# Side-chain replacements in a minibinder against pyridoxamine 5'-phosphate oxidase

Target, pyridoxamine 5'-phosphate oxidase from Nocardioides (possibly a single domain): MSIPVDVADLPAAVAGFEQAFLLTTPRNGERAGRVKAVSVAPVVEGGRVRLPGPGRGTVLNVQDNPEATLLFAPTDPAAHSLLVDGRAEVDGDDVVLVATSAVLHRSHA

Starting minibinder, 74 residues: SRERRILRKFLKQIDELLKEVKGKHDYVYRQLKILRRKIRKALRSGKGLRKMVEEARKVLKFLRRLWERHKRSQ

The target site comprised helical residues D9, P11, A12, A13, A15 and G16, strand residues I3, L104 and R106, and loop residues V5, F17, A79 and H80. The binder faced it with its second and third helices. All structures and changes in binding described here were computed, not measured. Each mutant was built from and compared with the reference, the best design up to that point.

## F62Q

Binder F62, on helix 3, lay against target V5, D9, A12 and A13. Its replacement by glutamine was predicted to be severely damaging. No reliable binding pose emerged, probably because a polar amide suited this largely nonpolar patch poorly.

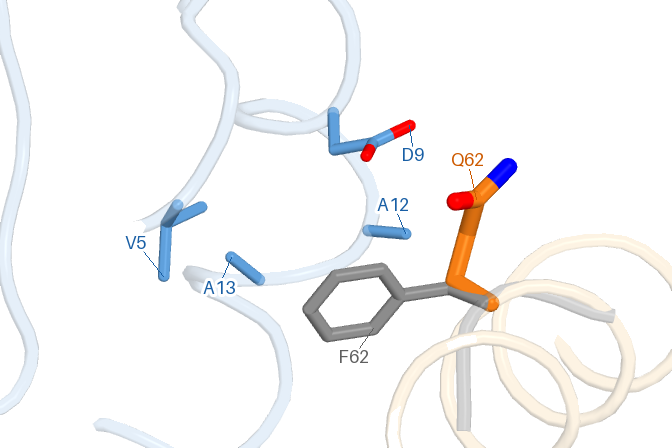
F62Q overlaid on the reference pose near target V5, D9, A12 and A13, with the old side chain gray, the new one orange and target residues blue. In every panel, a dashed line is a polar contact in that particular model; the description keeps to bonds found in a majority of the models.

## E55M, F62L and L66K

These replacements all fell on helix 3, where E55 grazed target A15, F62 covered the patch around A12, and L66 brushed I3 and L104. The mutant was far inferior by the score and could not be docked with confidence. Losing the aromatic ring may have mattered, but no replacement was isolated.

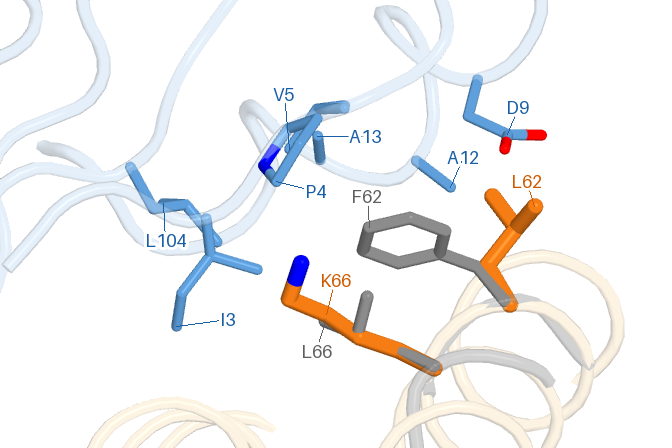
F62L and L66K overlaid on the reference pose, near target I3, V5, D9, A12, A13 and L104.

## R65L

Binder R65, on helix 3, formed a salt bridge with target D9. Leucine here was predicted to be damaging, and the pose became uncertain. An uncharged side chain cannot pair with a carboxylate, which likely explained the loss.

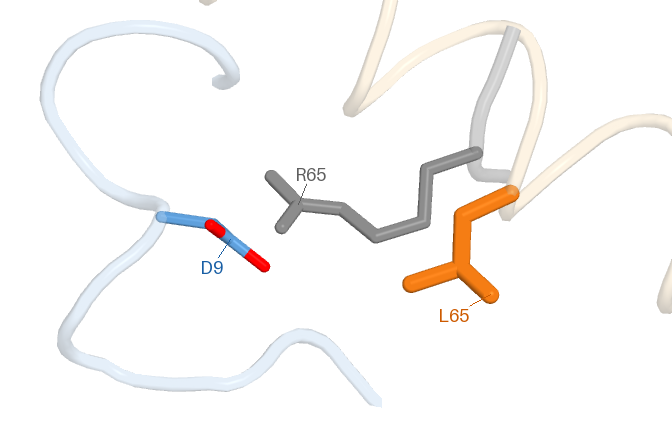
R65L beside target D9.

## D26N, E55D and F62Q

On helix 2, binder D26 paired with target R106; on helix 3, E55 skimmed A15 and F62 rested on the nonpolar patch. The combination proved far inferior by the score, with no dependable pose. F62Q had done similar harm alone, so the effects of the others could not be read.

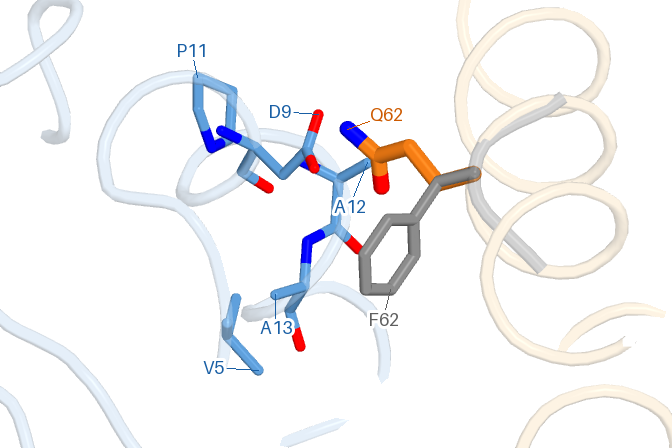
F62Q overlaid on the reference pose, with target V5, D9, P11, A12 and A13.

## L66P

Binder L66 made only glancing contact with target I3 and L104. Proline was predicted to be very damaging, and the binder's placement was unresolved. Since proline lacks a backbone amide hydrogen, it probably distorted helix 3 near F62 and R65.

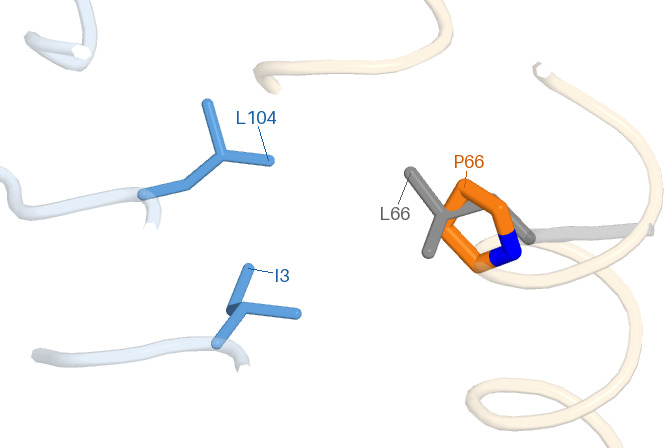
L66P overlaid on the reference pose beside target I3 and L104.

## K58L

Binder K58, on helix 3, scarcely reached target A12. The leucine mutant was far superior by the score and became the reference. L58 packed against A12, suggesting that the alanine's methyl group was better covered by a compact hydrophobic side chain than by a flexible, charged one.

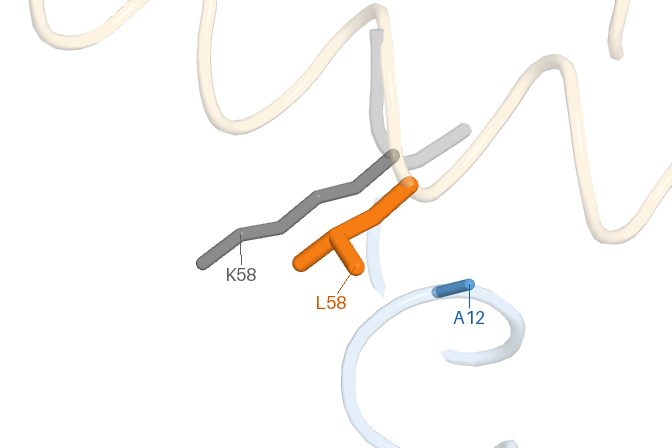
K58L beside target A12.

## R30M, E55D and L58I

In the new reference, binder R30, on helix 2, formed a salt bridge with target D76 and leaned on A79. E55 grazed A15, and L58 packed against A12. Replacing all three was predicted to be strongly damaging.

Neither M30 nor D55 kept a stable contact, I58 hardly met A12, and neighboring binder V59 lost its packing there. Isoleucine branches closer to the backbone than leucine and may have fitted less well, although the lost salt bridge could also have contributed.

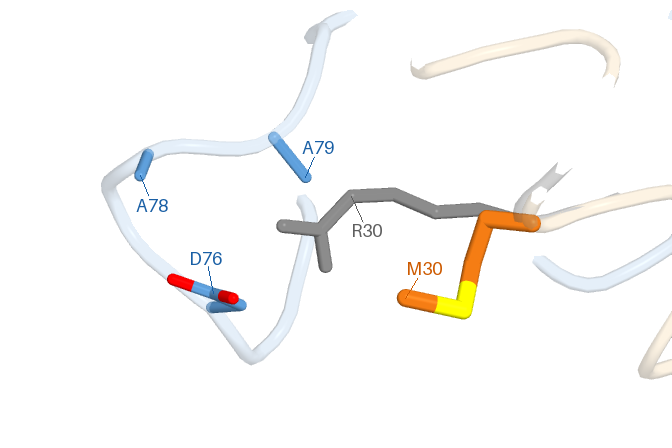
R30M with target D76, A78 and A79.

## F62W

Binder F62 still sat on target V5, D9, A12 and A13. With tryptophan in its place, the mutant was far inferior by the score and had no trustworthy pose. The larger ring may not have fitted with the surrounding binder residues as they stood.

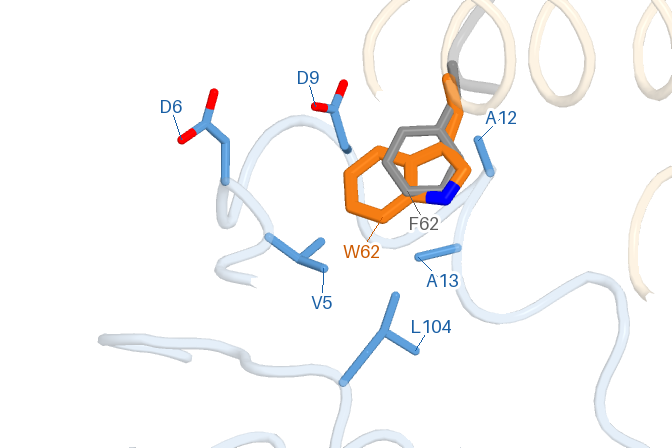
F62W overlaid on the reference pose, with target V5, D6, D9, A12, A13 and L104.

## Y27W, L58A and H70Y

Binder Y27, on helix 2, hydrogen-bonded to the backbone of target A13 and packed against F17, H80 and L104. L58 covered A12, while H70, on helix 3, had no lasting contact. Together the replacements were predicted to be highly damaging, and no convincing complex formed. Crowding at 27 and lost packing at 58 were both plausible causes.

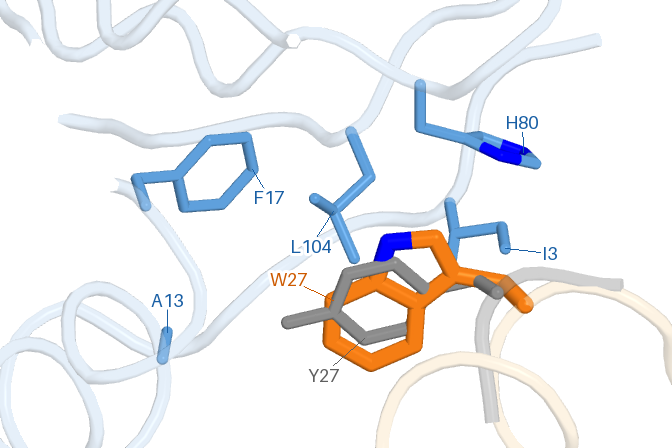
Y27W among target I3, A13, F17, H80 and L104.

## Y27M, Q31H and F62W

Binder Y27 held its hydrogen bond to target A13 and its packing on F17, H80 and L104. Q31, also on helix 2, only brushed G16 in this reference, and F62 occupied its usual patch. This mutant was superior by the score, and all three replacements were carried forward.

M27 gave up the hydrogen bond and packed against I3, H80 and L104, while H31 settled against G16 and F17. W62 kept the phenylalanine's contacts and also reached L104. Because F62W alone had been unfavorable, its effect evidently depended on its companions. Perhaps the slimmer, flexible methionine made room for the indole near L104, but the gain could be credited only to the set.

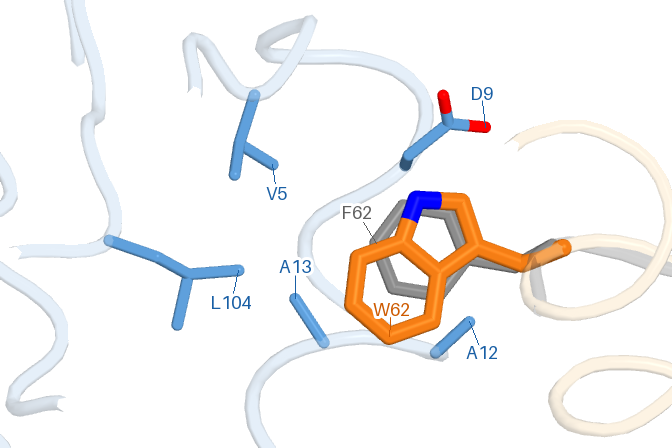
F62W with target V5, D9, A12, A13 and L104.

## R30E

Binder R30 still paired with target D76 and rested on A79. Reversing its charge was predicted to be advantageous, and this mutant became the reference.

E30 kept the packing on A79 and hydrogen-bonded to both the backbone and side chain of H80. Elsewhere, binder D26 gained packing on R106 and L58 on P11 and A12, while W62 lost contact with V5. The carboxylate apparently suited this loop's hydrogen-bond donors well enough to outweigh the lost salt bridge.

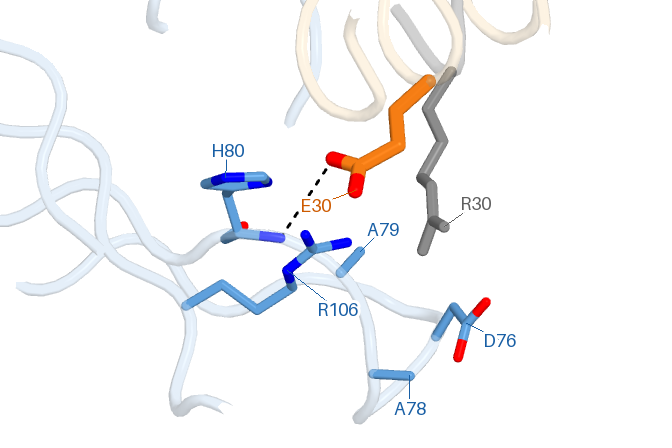
R30E with target D76, A78, A79, H80 and R106.

## K61A

Binder K61, on helix 3, had no persistent contact with the target. Alanine was predicted to be tolerated, with essentially no change, and the reference was retained. A61 made no steady contact either, consistent with a position outside the interface.

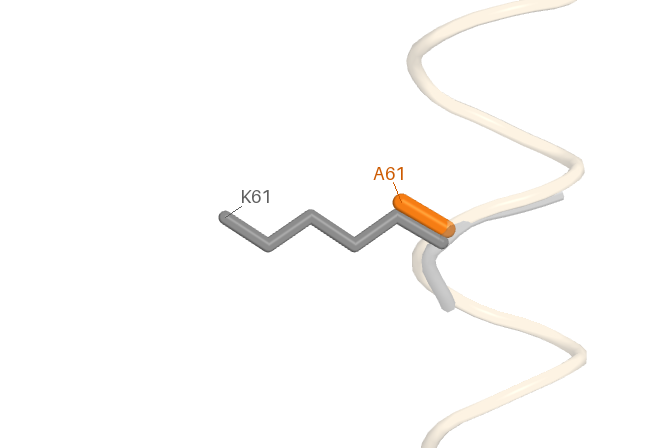
K61A, with no target residue near enough to be drawn.

## D26Y, E55Y and R65L

Binder D26 packed against and paired with target R106, E55 now rested on A15, and R65 paired with D9. The mutant was far inferior by the score, and its binding mode was uncertain. Removing both salt bridges was a likely cause, although only R65L had been tested alone.

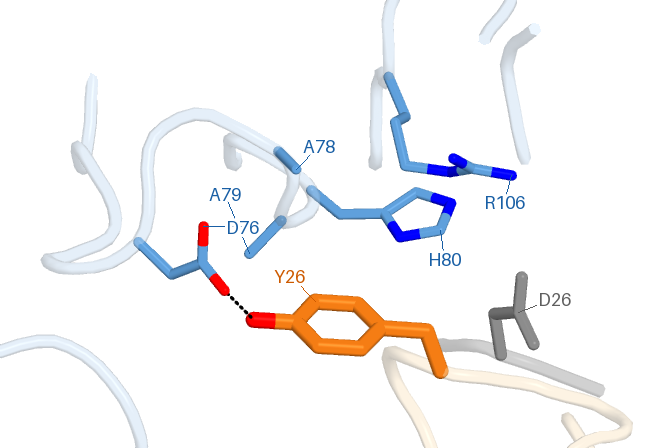
D26Y with target D76, A78, A79, H80 and R106.

## L58W

Binder L58 lay against target P11 and A12. Tryptophan was predicted to be severely damaging, leaving no credible pose. Hydrophobicity alone seemed insufficient here: the indole was probably too bulky for the space that leucine filled.

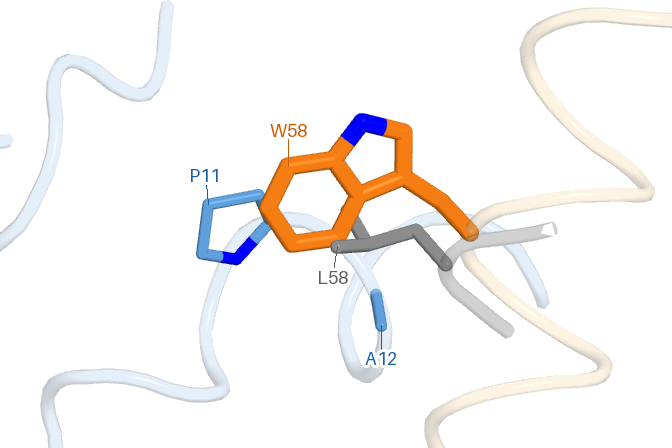
L58W beside target P11 and A12.

## E30T, E55R and L58P

Binder E30 engaged target A79 and H80, E55 packed against A15, and L58 covered P11 and A12. By the score, this mutant was far inferior, and it could not be placed reliably. Proline may have disrupted helix 3, and threonine may have been too short to reach H80, but these effects were not separable.

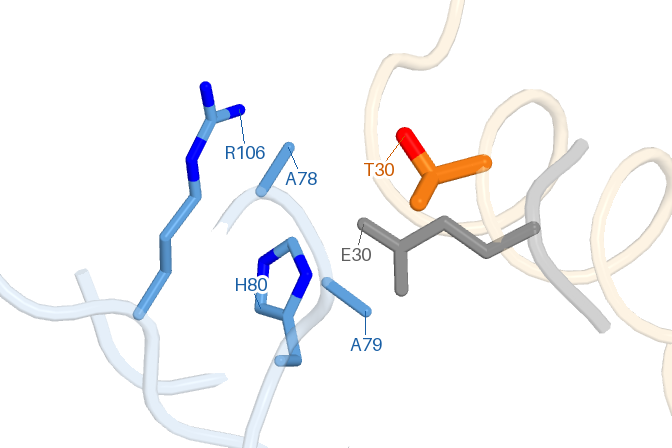
E30T with target A78, A79, H80 and R106.

## E30L

Binder E30 packed against target A79 and hydrogen-bonded to H80. Leucine was predicted to be strongly damaging, and no well-defined pose remained. Its side chain cannot form hydrogen bonds, which suggested that this loop needed a polar partner.

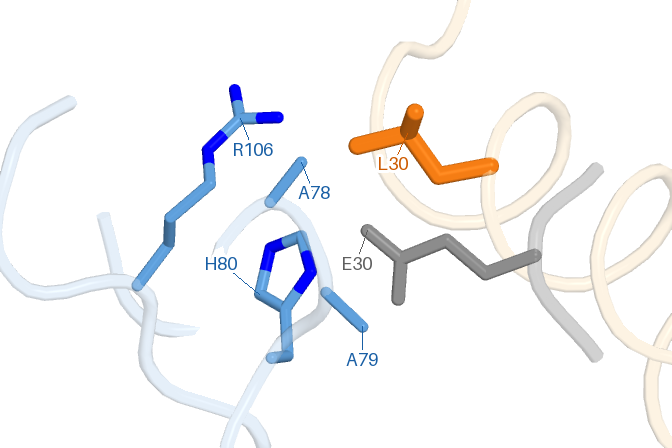
E30L with target A78, A79, H80 and R106.

## What the target wants from a binder

The best design carried Y27M, R30E, Q31H, K58L and F62W. It was far superior to the start by the score, and its interface was predicted with confidence.

Final sequence: SRERRILRKFLKQIDELLKEVKGKHDMVYEHLKILRRKIRKALRSGKGLRKMVEEARLVLKWLRRLWERHKRSQ

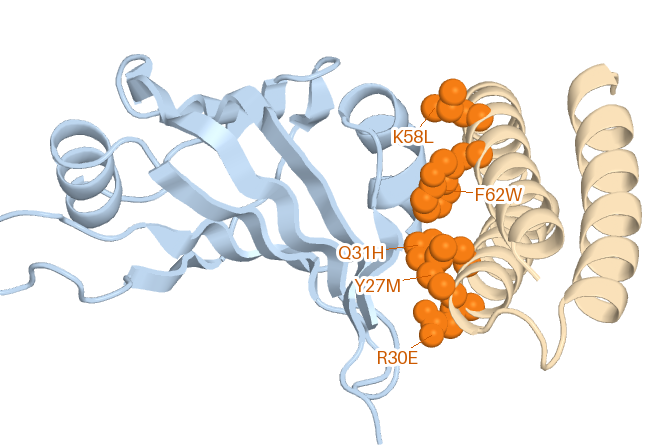
The final complex, with the target pale blue, the binder pale orange and side chains differing from the start as orange spheres.

The predictions favored fitted hydrophobic packing on the target helix. Binder position 58 did best with leucine against P11 and A12, beside V59. Position 62 favored an aromatic ring over D9, A12 and A13, with tryptophan succeeding only alongside M27, which packed on I3, H80 and L104, and H31, which ended up against F17. Binder I34, K38 and E55 completed the contacts at G16 and A15.

Around this packing, the predictions favored matched polar groups: glutamate at 30 for target H80, arginine at 65 for D9 and, less certainly, aspartate at 26 for R106. Position 61 accepted alanine. They disfavored glutamine at 62, tryptophan at 58, leucine at 30 or 65, and proline within helix 3.